Student: What is the target?

Tutor: It is an HPt domain-containing protein from Rhodobium. HPt domains typically relay phosphoryl groups in signalling pathways.

Student: Here is the target sequence: MQNELRELISRHCLTLTVELEDISLCLARLDAPNARPGPVVAEAIGLSHKIKGSSGSLGFSSISAAASLLEHYLKGINPEAAALSREEQEGIQDHLSCLNRLIHSASPQDSALYNVQI

And the starting binder, a 66-residue minibinder: QLNLDEMKREAKGITNKKLREALMMIIDNIQEFEDDFDDDDEDFDDFLDDLGDFLEELFETLFDSA

This is the structural model for those sequences.
């Protein structure tokens, strides 16, 4: 049982790198000349929410909190805007950079659940 | 199908504080997360299946007297 929980935690660390790439590729679509911010931001909100929930469930509270901050920042963006401001673009990149740093430094031992005795 | 409400009630009876708090955290996060996603998110099912299988096995081990 403890080994199975540790396997879930360890696999989650690998899954997080894939999910981070997914958010990064999604948000890179904002660089296209005719990009519509609303649909891209809405997709990134969903991806951020998934990271928040799964990471919180597996005991990665710092990653969950960073994903929550990104999600909330994205939710503050006007979905009807024709374009994002430079400030909004920089804010997205700052939040994404924080999440990226946490995910790439994560190890299974960082989870609050890794050493719980069953 | 997970019965999260029943698992949460059973987890409250666990005397090991760290284990009880860990399980309550997992169950609470799943309930909140599940409520926020309807069945539209195909990728969420894989996560729930794996975590759900773990919870079912753990609760069977902890509370199954057969």

Where do they meet?

Tutor: The binder's second helix lies along target His49 to Ser57 and reaches Leu113 and Val116. Its third helix covers target Met1, Glu4, Leu5 and Leu8, and acidic binder residues pair with target Lys50. All structures and binding outcomes here are computed predictions, with nothing measured.

Student: The first round puts A22V and N29E into the binder. In the model, do they tighten or loosen the complex?

Tutor: They loosen it, so the start remains the current lead. Binder Ala22 originally rests on target Val116, and Asn29 on target Gly56 and Ser57. The variant has no reliable pose, so crowding at 22 and an unpaired charge at 29 are only possibilities.

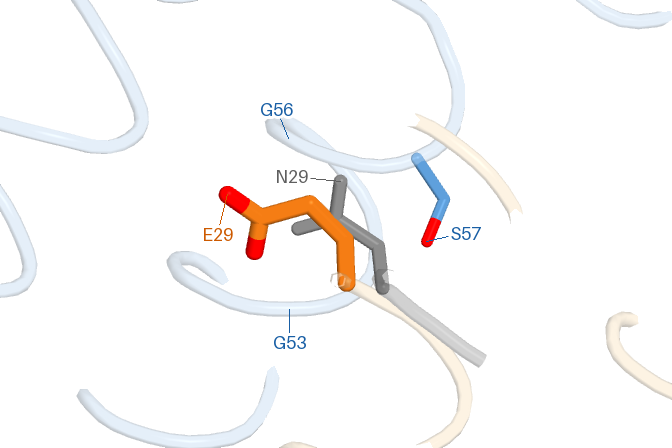
N29E beside target Gly53, Gly56 and Ser57, with the old side chain gray, the new one orange and target residues blue. Only one of the repeated predictions is pictured each time, with dashes for its possible hydrogen bonds; the description keeps to bonds found in a majority of the models.

Student: What is the predicted effect of I26M with D36G?

Tutor: Positive, and both carry forward. In the second helix, Met26 keeps isoleucine's contact with target Leu113, while Gly36 largely gives up aspartate's contact with target His49. Flexible methionine may fit better, or losing the acid may help; the pair cannot separate these.

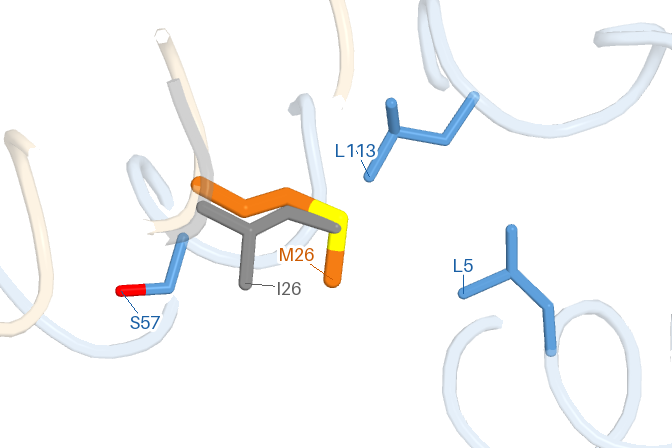
I26M with target Leu5, Ser57 and Leu113.

Student: How do N29F and F54Y alter modelled recognition of the target?

Tutor: It worsens. Phe29 still meets target Gly56 and Ser57. In the third helix, Tyr54 retains target Met1, Glu4, Leu5 and Leu8 and hydrogen-bonds to the Met1 backbone, but loses Ile118. Binder Met25 and Met26 also leave target Leu113. The new bond apparently cannot offset the lost hydrophobic packing.

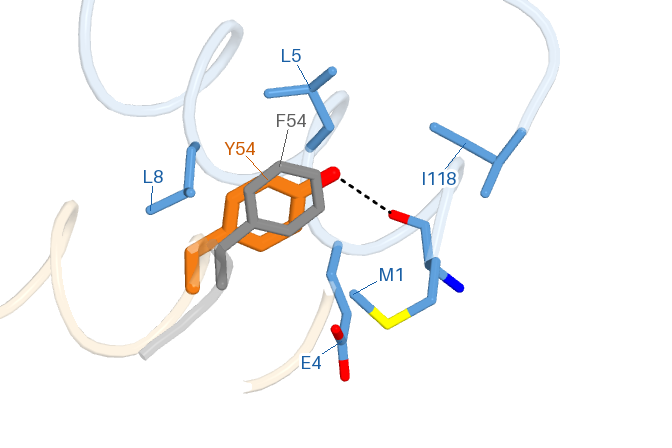
F54Y among target Met1, Glu4, Leu5, Leu8 and Ile118.

Student: Do L19N and F33Y weaken or strengthen the predicted association?

Tutor: They weaken it. Asn19 trades leucine's contact with target Val116 for Ile118 and a hydrogen bond to the Gln117 backbone. Binder Phe33 covers target His49, Lys50, Gly53 and Ser54, whereas Tyr33 keeps only Gly53. The hydroxyl may displace the ring, though either replacement could contribute.

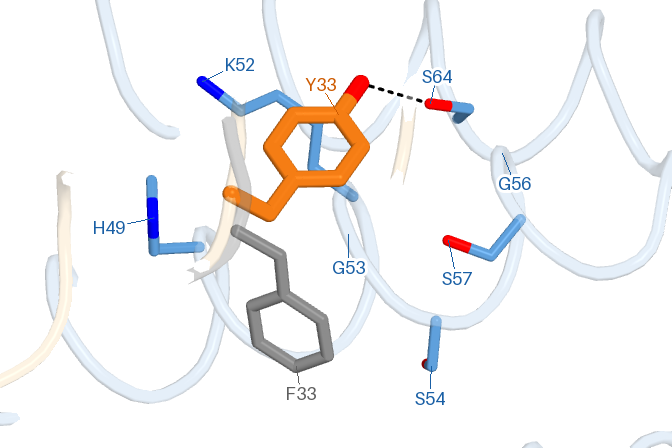
F33Y with target His49, Gly53, Ser54 and their neighbours.

Student: Do F47I, E57D and L58R tighten or loosen the modelled complex?

Tutor: They loosen it greatly, leaving no dependable pose. In the current lead, binder Phe47 lies against target Ser54, Ser57 and Leu58, while binder Glu57 and Leu58 touch target Met1. Removing a ring and putting a charge on a hydrophobic contact could both be costly.

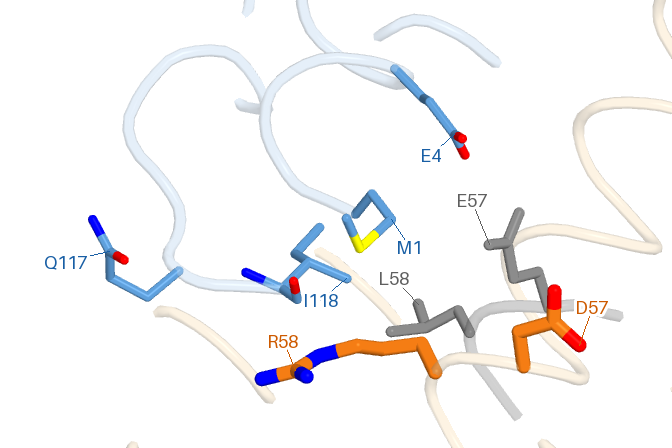
L58R and E57D near target Met1, Glu4, Gln117 and Ile118.

Student: What is the predicted effect of F37I alone?

Tutor: Strongly positive, giving a new lead. In the binder's loop, Phe37 presses on target His49 and Lys50, while Ile37 only grazes His49. Backbone hydrogen bonds appear from binder Ile30 to target Ser57, and from binder Glu32 and Gly36 to His49, although Leu19 leaves target Val116. The smaller side chain probably lets the second helix settle closer.

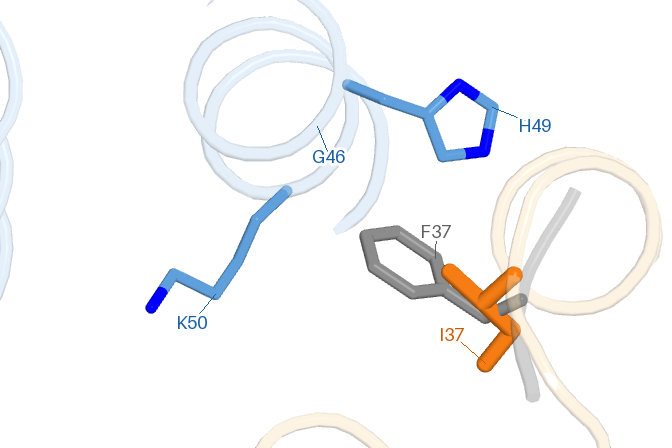
F37I beside target Gly46, His49 and Lys50.

Student: How do L51M and T61K alter computed recognition?

Tutor: It improves, and both stay. In the third helix, Leu51 only brushes the target, whereas Met51 packs against target Leu58. Lys61 reaches target Met1, where threonine has no lasting contact. Binder Ile37 also settles onto target His49 and Lys50. The longer side chains plausibly close gaps, though their shares are unknown.

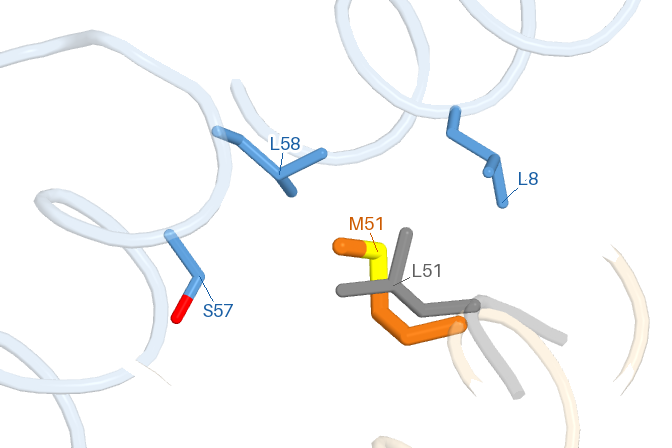
L51M with target Leu8, Ser57 and Leu58.

Student: Do F33L, I37S and E57K weaken or strengthen the modelled association?

Tutor: They weaken it. Leu33 stays near target His49, Lys50 and Gly53 but loses Ser54. Ser37 loses isoleucine's packing on His49 and Lys50, and binder Asp43 loses its salt bridge to Lys50. Lys57 gains one with target Glu4, apparently too little to compensate.

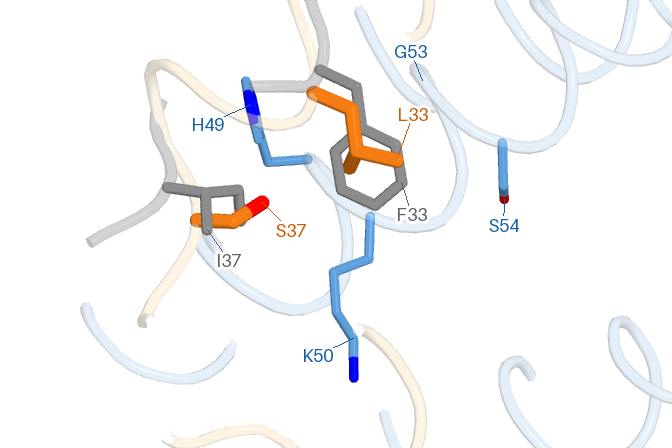
F33L and I37S near target His49, Lys50, Gly53 and Ser54.

Student: In the model, does E57K by itself tighten or loosen the complex?

Tutor: Neither appreciably, so it is not kept. Both side chains touch target Met1, and lysine turns a like-charge encounter with Glu4 into a salt bridge. However, binder Glu32 loses its bridge to target Lys52, and Asp50 leaves target Leu8. These changes may cancel.

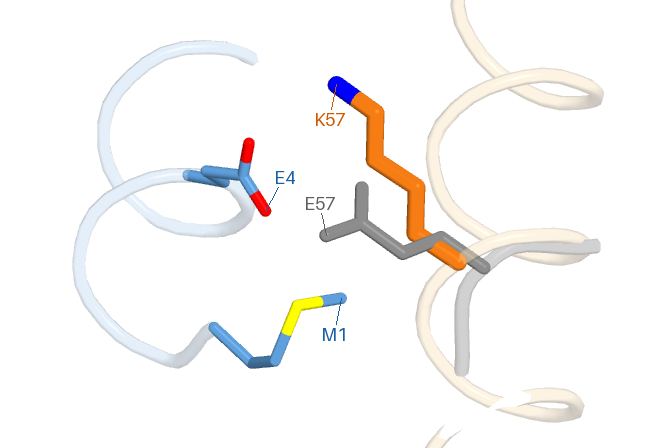
E57K beside target Met1 and Glu4.

Student: What is the predicted effect of R9E?

Tutor: Neutral, and the current lead stands. Neither side chain at this first-helix position steadily touches the target, which probably explains why reversing the charge matters little.

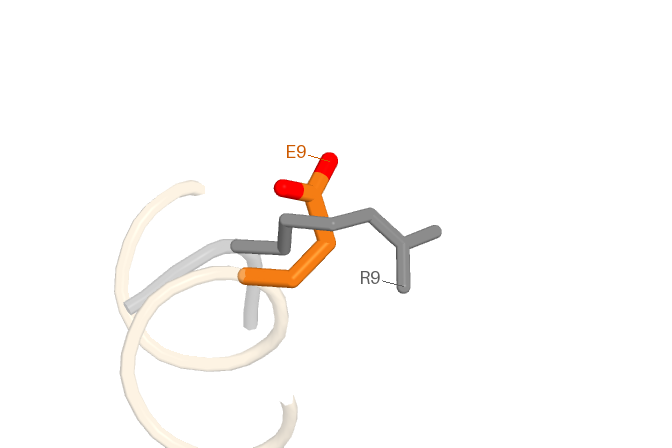
R9E, with no target residue close enough to draw.

Student: How does L48V alter modelled recognition?

Tutor: It worsens. Neither residue holds a target contact, though binder Phe47 gains target Leu58 and Asp50 loses target Leu8. The contacts give no clear explanation. Valine is shorter and less helix-friendly, so it may support the third helix less well.

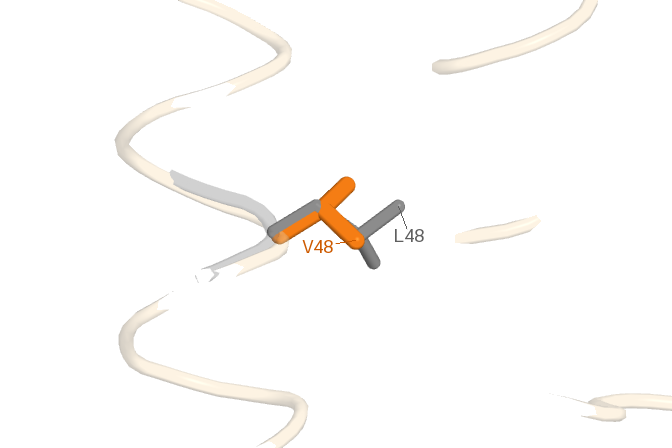
L48V, with no target residue near enough to show.

Student: Do M26Q, F33T and F54V weaken or strengthen the predicted association?

Tutor: They weaken it severely, and no credible pose emerges. Binder Met26 normally meets target Leu113, Phe33 covers the patch around target Gly53, and Phe54 nestles among target Met1, Leu5, Leu8 and Ile118. Smaller or more polar replacements presumably strip away too much hydrophobic surface at once.

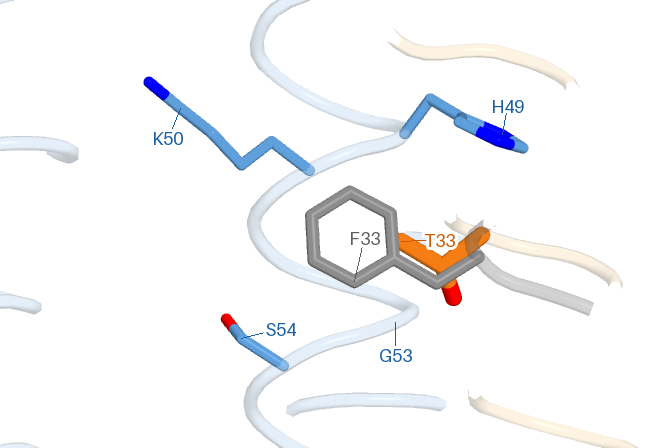
F33T with target His49, Lys50, Gly53 and Ser54.

Student: Do E32G and F33L tighten or loosen the computed complex?

Tutor: They loosen it. Gly32 gives up the salt bridge to target Lys52 and makes a backbone hydrogen bond to His49. Leu33 again misses target Ser54. Binder Ile30 and Phe47 both lose target Ser57, and the bridge from Asp43 to target Lys50 breaks, suggesting a wider disturbance.

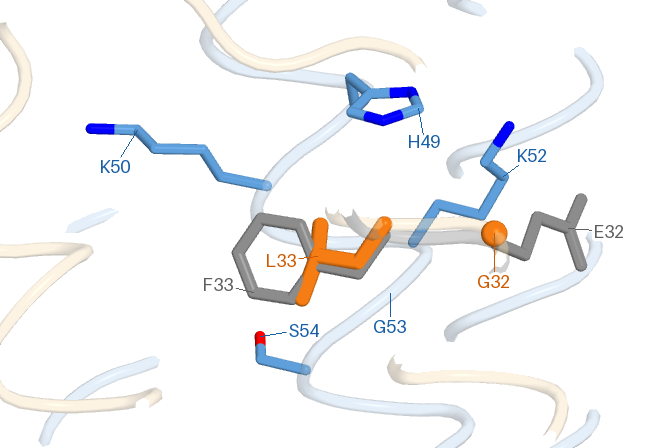
F33L and E32G near target His49, Lys50, Lys52, Gly53 and Ser54.

Student: What is the predicted effect of N29F, D46E and E57K?

Tutor: Strongly negative. Position 29 moves from target Gly56 and Ser57 to Gly53 and Ser54. Glu46 gains a salt bridge with target Arg11, and Lys57 with Glu4, but binder Met25 and Met26 leave target Leu113, which Ala22 now touches. The second helix appears to slide. Both N29F variants lose those methionine contacts, so I suspect the bulky ring.

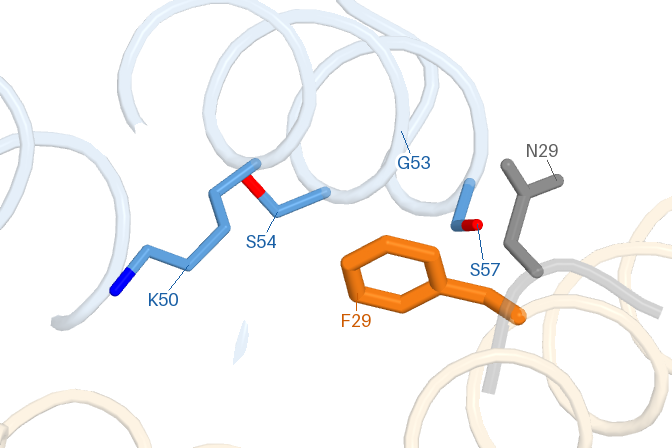
N29F with target Lys50, Gly53, Ser54 and Ser57, the old binder overlaid on the new pose.

Student: How do E57K and E60A alter modelled recognition?

Tutor: It is essentially unchanged, and neither is adopted. Lys57 again pairs with target Glu4, while position 60 has no stable target contact either way. That salt bridge seems to add little.

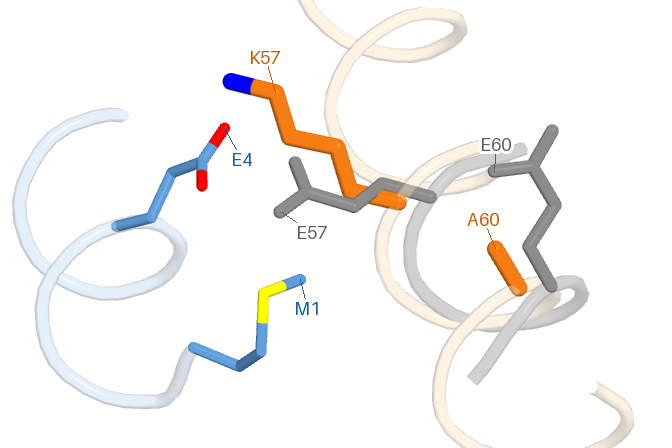
E57K and E60A, with target Met1 and Glu4.

Student: Do F33L and L62V weaken or strengthen the predicted association?

Tutor: They weaken it. Position 62 stays off the target, while Leu33 once more loses target Ser54. Binder Met26 shifts from target Leu113 to Ser57, and Phe47 loses Ser57, as in every Leu33 variant. A flat ring probably covers the surface at target Gly53 better than branched leucine.

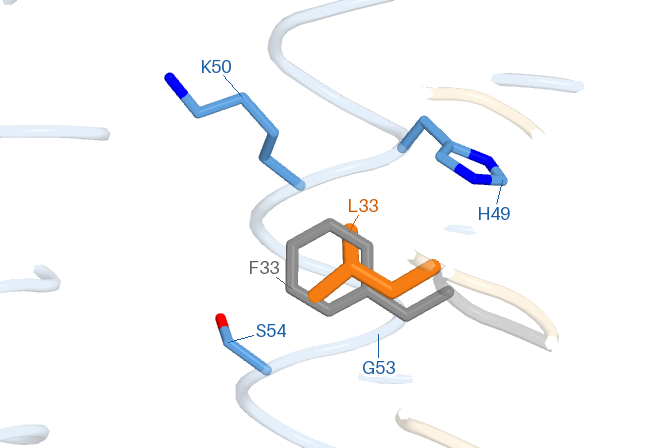
F33L against target His49, Lys50, Gly53 and Ser54.

Student: In the model, does E32G alone tighten or loosen the complex?

Tutor: Neither, so the current lead stays. The salt bridge to target Lys52 gives way to a backbone hydrogen bond with His49 at little apparent cost. This points to F33L as the liability in their earlier pairing.

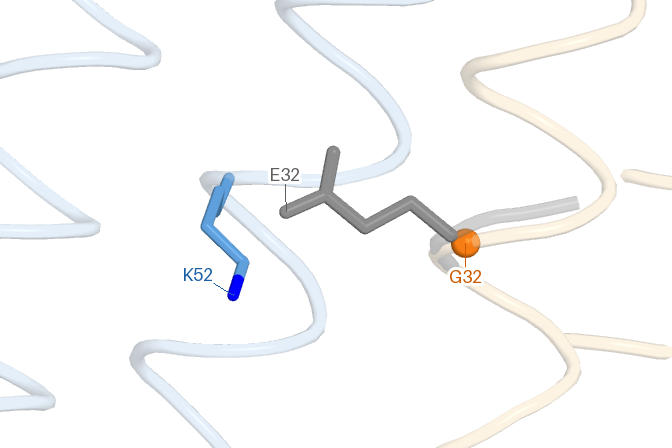
E32G beside target Lys52.

Student: What is the predicted effect of D45Q, E57K and D64A?

Tutor: Positive, and all three are kept. Lys57 bridges to target Glu4, binder Ile37 loses target His49, and positions 45 and 64 make no steady target contact before or after. Since E57K alone is neutral, the contacts leave the gain unexplained. Removing acids may ease repulsion within this very acidic binder.

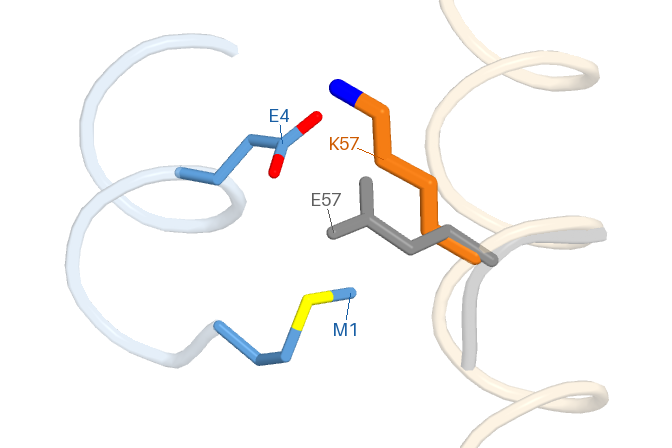
E57K with target Met1 and Glu4.

Student: Which design is best overall?

Tutor: This last one, carrying I26M, D36G, F37I, D45Q, L51M, E57K, T61K and D64A. It is predicted to bind far better than the start, with a confidently modelled interface.

Its sequence is: QLNLDEMKREAKGITNKKLREALMMMIDNIQEFEDGIDDDDEDFQDFLDDMGDFLEKLFEKLFASA

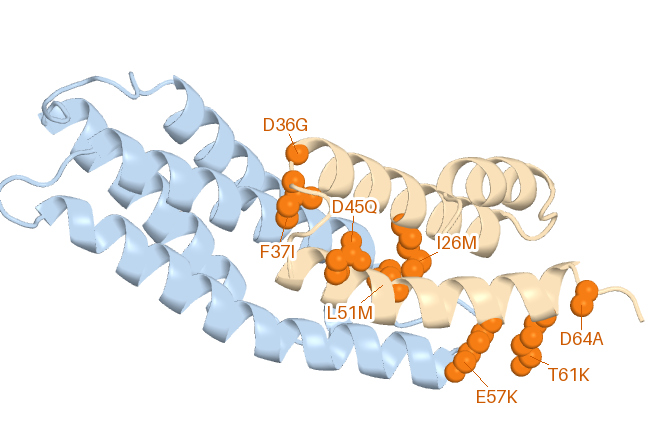
The final complex, with the target pale blue, the binder pale orange and side chains that differ from the start as orange spheres.

Student: So what does this target want from a binder?

Tutor: The predictions favor phenylalanine at binder 33 over target Gly53 and Ser54, at 47 against target Ser54 and Ser57, and at 54 among target Met1, Leu5, Leu8 and Ile118. The evidence is strongest for 33, since the others change only in combinations.

Around these, they favor methionines at 25 and 26 on target Leu113, Met51 on target Leu58, Lys61 on target Met1, and compact Ala22 and Asn29. Isoleucine in place of phenylalanine at 37 gives the clearest single gain. Binder Asp41 and Asp43 pair with target Lys50, while bridges to target Glu4 and Lys52 seem optional.

Avoid bulk at 29, leucine or tyrosine at 33, and valine at 48, even though that position lies off the interface. In these models, new polar contacts do not make up for disturbed packing.